The target is a DUF2508 domain-containing protein from Clostridia, or possibly one domain of it: MADMMELSVQYRTVGIKCRKRLTELERLLRDDDFSLNEYELKREITMLTAMTRDCIATSNYLKSYFERRQQLESIRRKEAGI

The starting binder is a 123-residue nanobody: QVQLVESGGGLAQAGGSLRLSCAASGRTDDIYAMAWFRQPPGKEREFVAAGSVLTDSTYYADSVKGRFTISRDNAKNTVYLQMNSLKPEDTAVYYCAAKDYYISSSPNDYDYWGQGTQVTVSS

The predicted pose of the binder on its target:
Amino acid sequence: MADMMELSVQYRTVGIKCRKRLTELERLLRDDDFSLNEYELKREITMLTAMTRDCIATSNYLKSYFERRQQLESIRRKEAGI
Amino acid sequence: QVQLVESGGGLAQAGGSLRLSCAASGRTDDIYAMAWFRQPPGKEREFVAAGSVLTDSTYYADSVKGRFTISRDNAKNTVYLQMNSLKPEDTAVYYCAAKDYYISSSPNDYDYWGQGTQVTVSS
């Protein structure tokens, strides 16, 4: 249980870092002030978009699963009178 | 598989304000960018504003900077265009568009389009 929540936080952290990098790359693409090939910049943005979505979705899944397990254990304890 | 529906168009006086909305439905999970384009009478469709649904990045055509603001409500899958200090040259059909990757000012890069909403600004 705790391992899944810890993994959820790790995926969210990576997702946030990817989002920060996305913001920087989009600024470079918009300003037309970059040393990189425009094609390579668009490709990197595409990859980071996919990574950001995957990390956030995985984080949400792990958190949901952990919270459901805690909810079920709370119900069992309440029914047992603990 | 994405449907876009614009609303909020209409008639305004010069100097006035309007707020356009674009609601996205269907398979919206993959949408990265949402944008506003406009087509003035007898002219080509032109870029107005764009934003990311994942980042805070926003971009504006020079002709609307400082007057128009793009914003979003991710819970409603809706993007807005707040149009202030309207001018007669803002008269156009306004289109909402969406794409799966990076923000672009080119209409050819957008995969999904709304039906358009008429904005008319009288002097």

The site is helical, mixing the target's charged R19, E26, R30, K42, R53 and D54 with its hydrophobic L22, L29 and I45 and several threonines. Numbering runs sequentially along each chain, without an antibody scheme. Every structure and binding outcome here is computed, and nothing has been measured.

Trial 1 makes the replacements D30S/V53W/Y101L, one in each binding loop of the starting nanobody, which has no reliable placement on the target. They are predicted to render the binder less potent. The variant cannot be placed either, so no contact explains why.

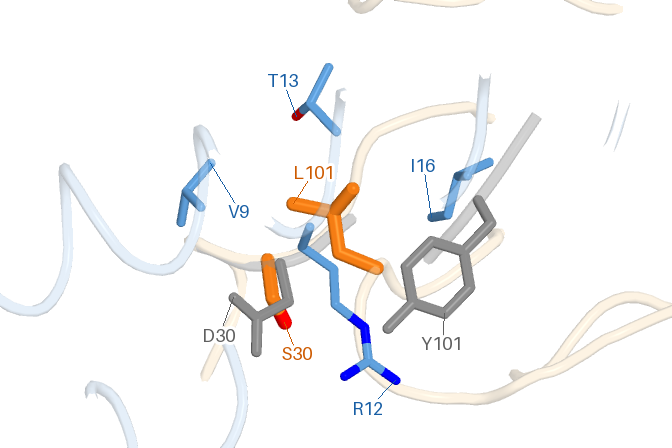
Y101L and D30S near target V9, R12, T13 and I16, with the old binder overlaid on the new pose (old side chains gray, new orange, target blue). Dashes in these pictures mark polar contacts in a single prediction; some don't hold up in repeat predictions, and the text doesn't count them.

Trial 2 applies Y32M/L54D/I103L to the same unplaced start. The predicted outcome is a decline. The pose stays uncertain, and no single replacement can be blamed.

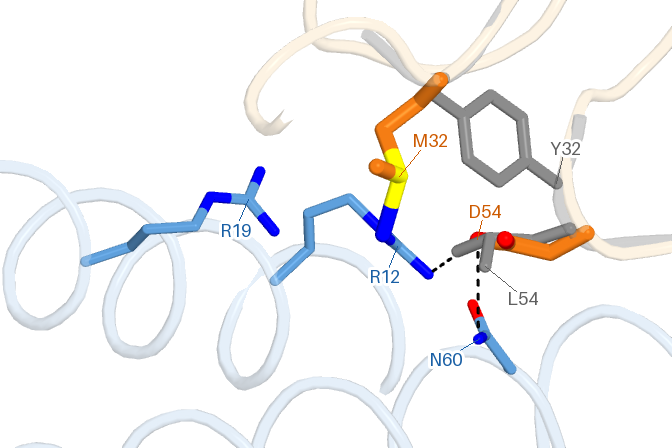
Y32M and L54D, overlaid near target R12, R19 and N60.

Trial 3, D30V/Y102E, removes an acid from CDR1 and adds one to CDR3. This variant is expected to show weaker binding than the start, again with no trustworthy contacts to interpret.

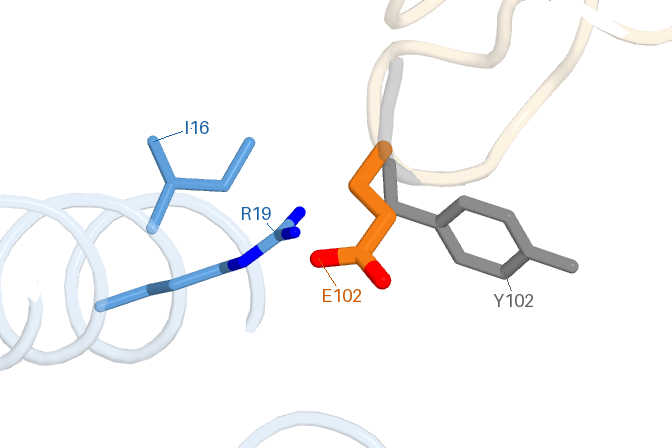
Y102E, overlaid near target I16 and R19.

Trial 4, Y101K, trades a CDR3 aromatic ring for a long, positively charged side chain. It makes predicted binding stronger, and this variant becomes the working design. The nanobody now takes a definite pose, with its K101 against target T46. A flexible lysine may fit this polar spot more easily than a rigid ring.

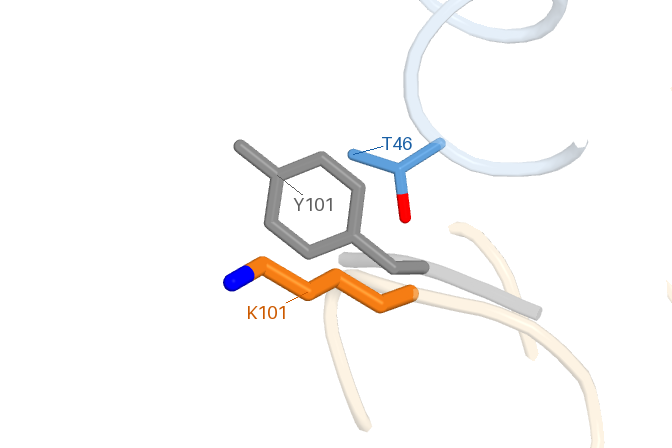
Y101K beside target T46.

Trial 5 is D29N/Y32F in CDR1. The binder's D29 grazes target R53, while its Y32 rests on target L22, E26 and T49 and hydrogen-bonds to E26. In modelled binding, the pair is a step backward. N29 gains a backbone hydrogen bond to R53, and F32, lacking a hydroxyl, leaves E26 to lie against T49 and R53. The binder also loses hydrogen bonds from D30 and Y59 and the packing of K101, so the cost may come from a wider shift.

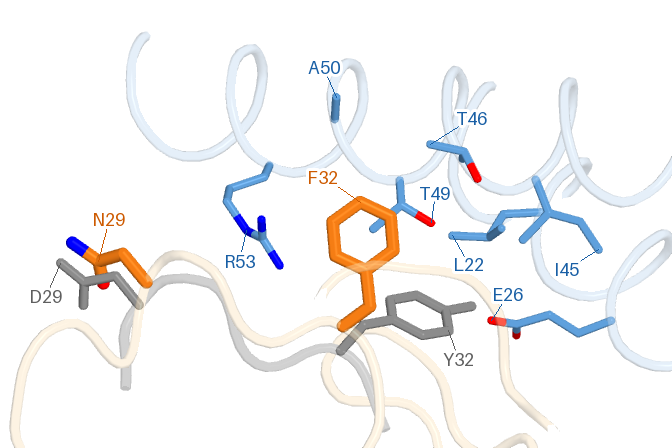
Y32F and D29N with target L22, E26, T49 and R53.

Trial 6 combines T55S/Y102N/I103R. Binder T55 touches target L22 and hydrogen-bonds to E26, Y102 covers target L29, K42 and I45, and I103 brushes target E26 and L29. The combination is predicted to leave the binder far less potent than the working design. No dependable pose remains, perhaps because the more polar side chains give up hydrophobic packing.

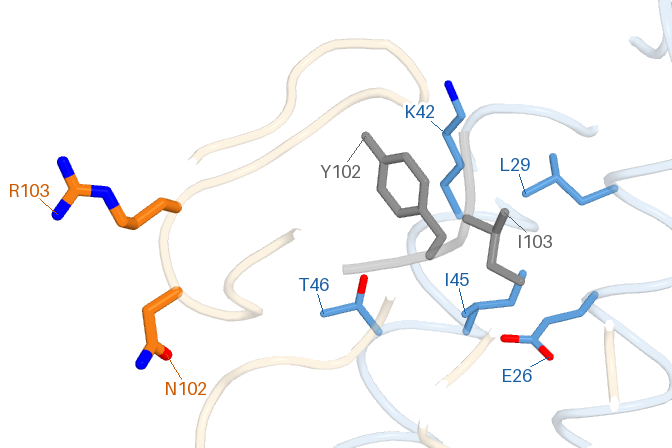
Y102N and I103R, overlaid on the earlier pose near target E26, L29, K42 and I45.

Trial 7, Y32T/L54I, alters the tyrosine that bonds to target E26 and a CDR2 leucine lying against target T49, T52 and R53. The computed outcome is a steep decline, and the pose becomes uncertain. Both new residues branch close to the backbone, which might fit these loops poorly, but their effects cannot be separated.

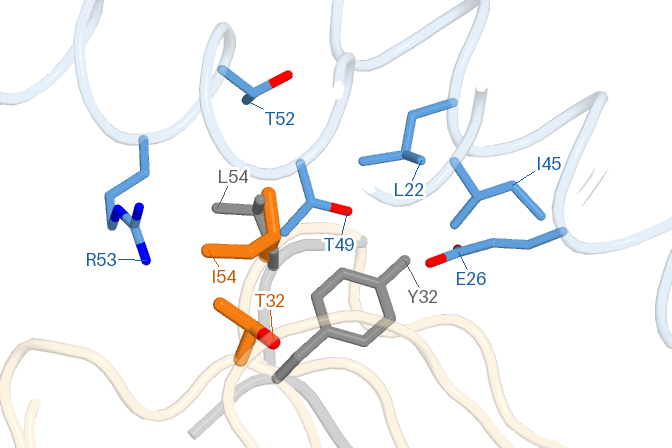
L54I and Y32T with target L22, E26, T49, T52 and R53.

Trial 8, D56T, changes a CDR2 residue with no lasting target contact. The variant is expected to show much weaker binding than the working design. It has no settled placement, which direct contacts do not explain. The aspartate may help shape its loop.

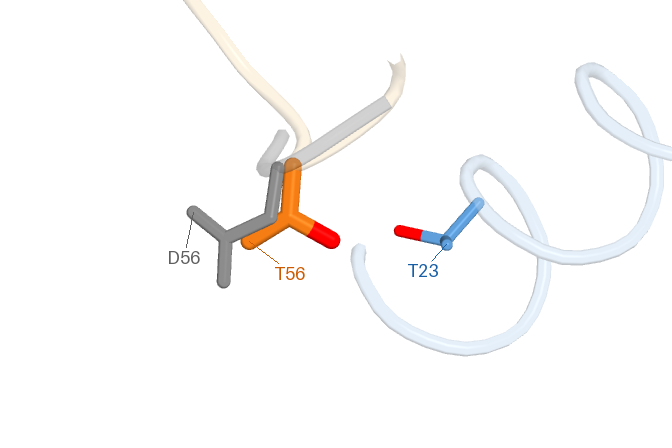
D56T, overlaid on the earlier pose near target T23.

Trial 9 is T58E, at a threonine that makes a backbone hydrogen bond to target R30. It leaves predicted binding about the same and is not kept. The glutamate only skims R30, suggesting that the bond is dispensable or that charge attraction offsets its loss.

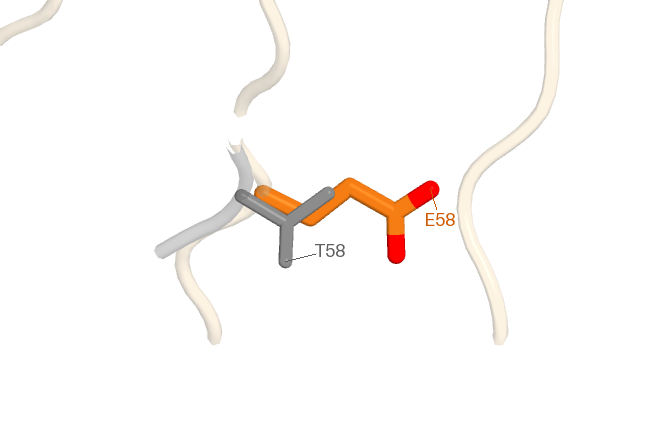
T58E, with no target residue near enough to draw.

Trial 10, I103H, replaces an isoleucine in light contact with target E26 and L29. For expected binding, this is a large step backward, and the pose is no longer reliable. A flat, polar ring may be a poor substitute for an aliphatic side chain here, even though the original contact looks minor.

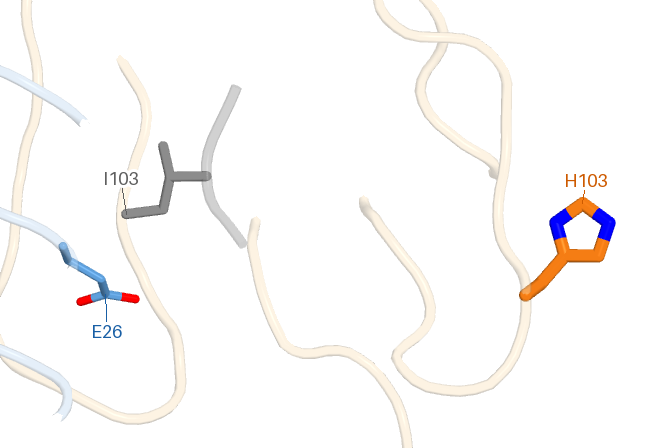
I103H, overlaid on the earlier pose near target E26.

Trial 11, S57K, changes a serine that nestles against target E26 and hydrogen-bonds to it. This is predicted to render the binder much less potent. No clear pose survives. Lysine looks like a natural partner for glutamate, but the space probably suits a short hydroxyl side chain better.

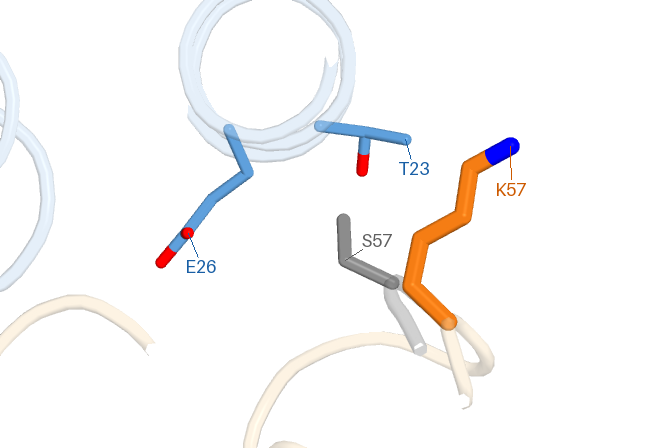
S57K with target T23 and E26.

Trial 12 is Y32S/Y59F. Binder Y32 sits on target L22, E26 and T49, while Y59 leans on target R30 and hydrogen-bonds to the backbone of E26 and R30. The predicted outcome is an improvement, and both replacements join Y101K in the working design. S32 only grazes T49 and R53, and F59 settles against target L29 and R30. Backbone hydrogen bonds form from binder D29 to R53 and from K101 to T49, while binder I31 loses its bond to R53. Phenylalanine may suit the nonpolar surface around L29, and the small serine may let the loops resettle, but neither is tested alone.

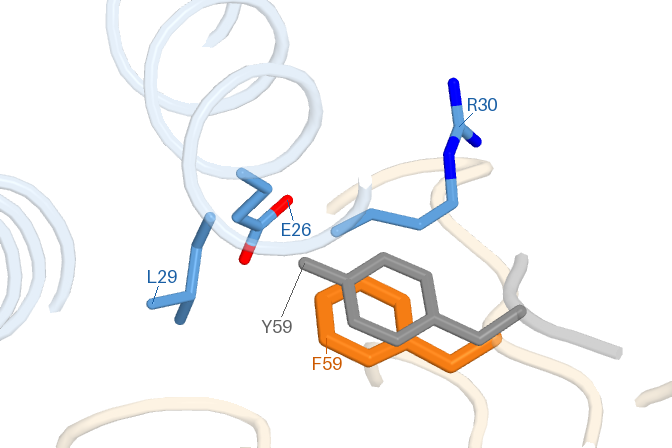
Y59F with target E26, L29 and R30.

Trial 13, K101L, replaces the lysine that touches target T46 and has a backbone hydrogen bond to T49. The variant is expected to show far weaker binding than the working design, and its placement is uncertain. Since tyrosine also fares worse than lysine here, the position seems to favor flexibility or positive charge over hydrophobic bulk.

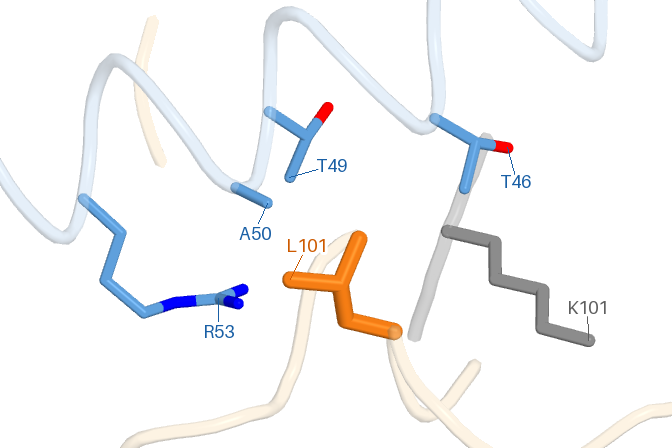
K101L, overlaid on the earlier pose near target T46, T49, A50 and R53.

Trial 14, I31V, trims a CDR1 residue that just reaches target R53. It makes little difference to modelled binding, so isoleucine stays. Valine keeps the same glancing contact, suggesting that the extra carbon does little.

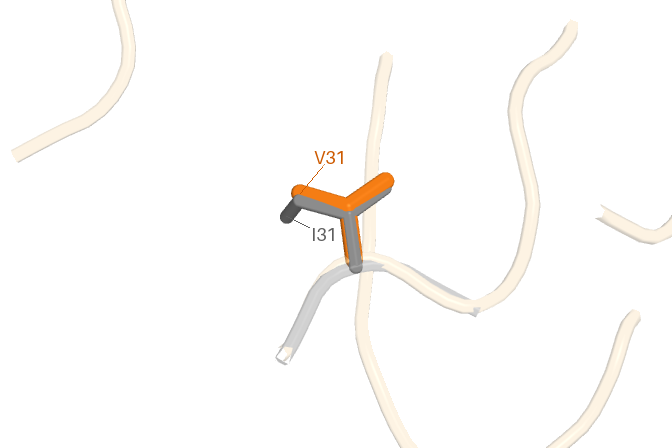
I31V, with no target residue within drawing range.

Trial 15 combines D30P/S57G/I103E. Binder D30 holds target R53 through a salt bridge and a backbone hydrogen bond, while S57 and I103 both press against target E26. In predicted binding, this is a major setback, with no credible pose. Placing an acid beside E26, removing the serine hydroxyl and constraining the backbone with proline could each contribute.

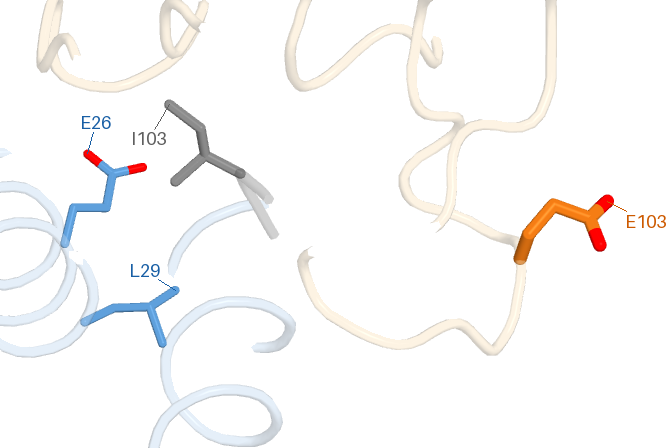
I103E, overlaid on the earlier pose near target E26 and L29.

Trial 16, D30I, changes only the aspartate paired with target R53. This is predicted to leave the binder about equally potent, and it is not carried forward. Isoleucine hardly reaches R53, so the salt bridge appears to add little, as is common for charge pairs exposed to water.

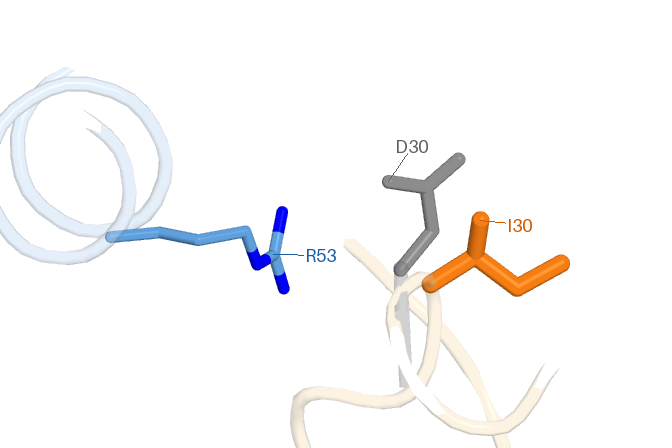
D30I beside target R53.

Trial 17, S57G/D100N, removes the serine hydroxyl that bonds to target E26 and neutralizes a CDR3 aspartate that forms a salt bridge with target R53. The computed outcome is a sharp decline, without a defined pose. Either loss could matter, although every variant lacking S57 has fared badly.

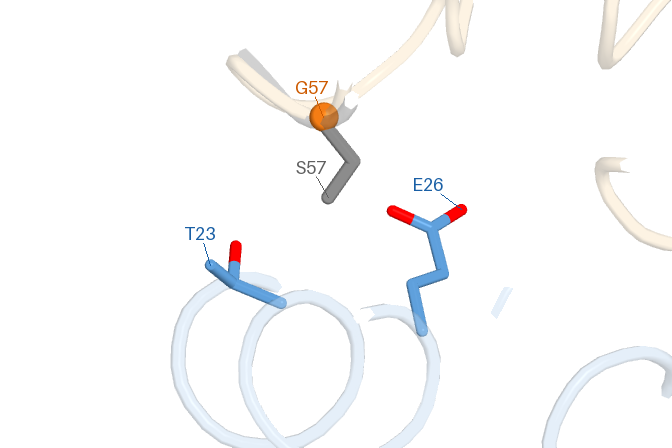
S57G with target T23 and E26.

Trial 18 is D29Y/I31W/L54Q. Binder D29 has a backbone hydrogen bond to target R53, I31 brushes that arginine, and L54 rests on target L22, T49 and T52. The variant is predicted to show stronger binding, and it becomes the working design. Y29 lies against R53 and hydrogen-bonds to target D54. Q54 contacts T52 and R53 and makes a backbone hydrogen bond to target R19, while W31 finds no lasting partner. The new contacts plausibly outweigh the backbone hydrogen bonds lost by binder D30 and K101, though no replacement can take sole credit.

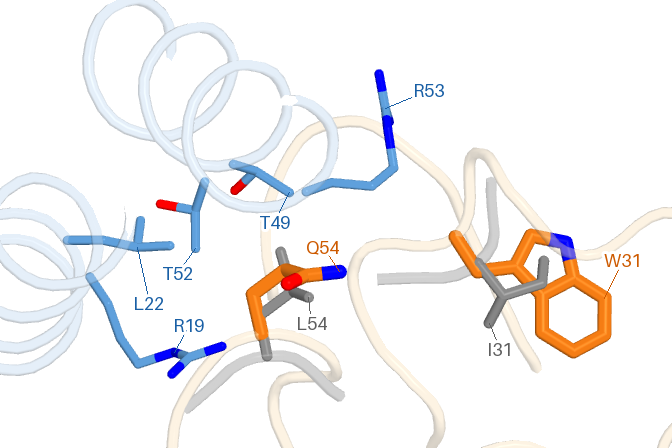
L54Q and I31W with target R19, L22, T49, T52 and R53.

The best design overall carries D29Y/I31W/Y32S/L54Q/Y59F/Y101K, has a confidently modelled interface and is predicted to bind far better than the start: QVQLVESGGGLAQAGGSLRLSCAASGRTYDWSAMAWFRQPPGKEREFVAAGSVQTDSTFYADSVKGRFTISRDNAKNTVYLQMNSLKPEDTAVYYCAAKDKYISSSPNDYDYWGQGTQVTVSS

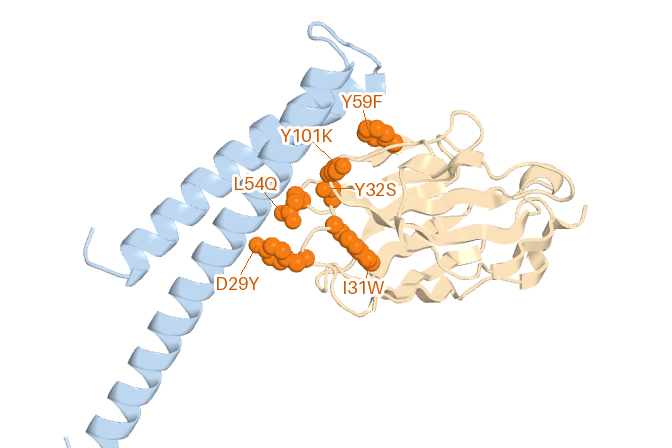
The whole final complex, with the target pale blue, the binder pale orange and side chains that differ from the start as orange spheres.

Against this target, the predictions favor a binder that surrounds target E26 with small hydrogen-bonding side chains, here S52, T55 and S57, with aliphatic I103 alongside. Aromatic residues cover nearby surfaces: binder F59 on target L29 and R30, Y102 on target K42 and I45, and Y29 on target R53. Lysine at binder position 101, against target T46, is the only gain traced to a single replacement. Serine at 32 and glutamine at 54 are supported only in combination, as are F59 and Y29.

Binder positions 30, 31 and 58 tolerate the single replacements tried. The predictions argue against leucine or tyrosine at 101, lysine at 57, histidine at 103 and threonine in place of D56, despite that residue's lack of steady contact. On the less direct evidence of combined replacements, they also disfavor glycine at 57, charged residues at 103 and losing the aromatic ring at 102.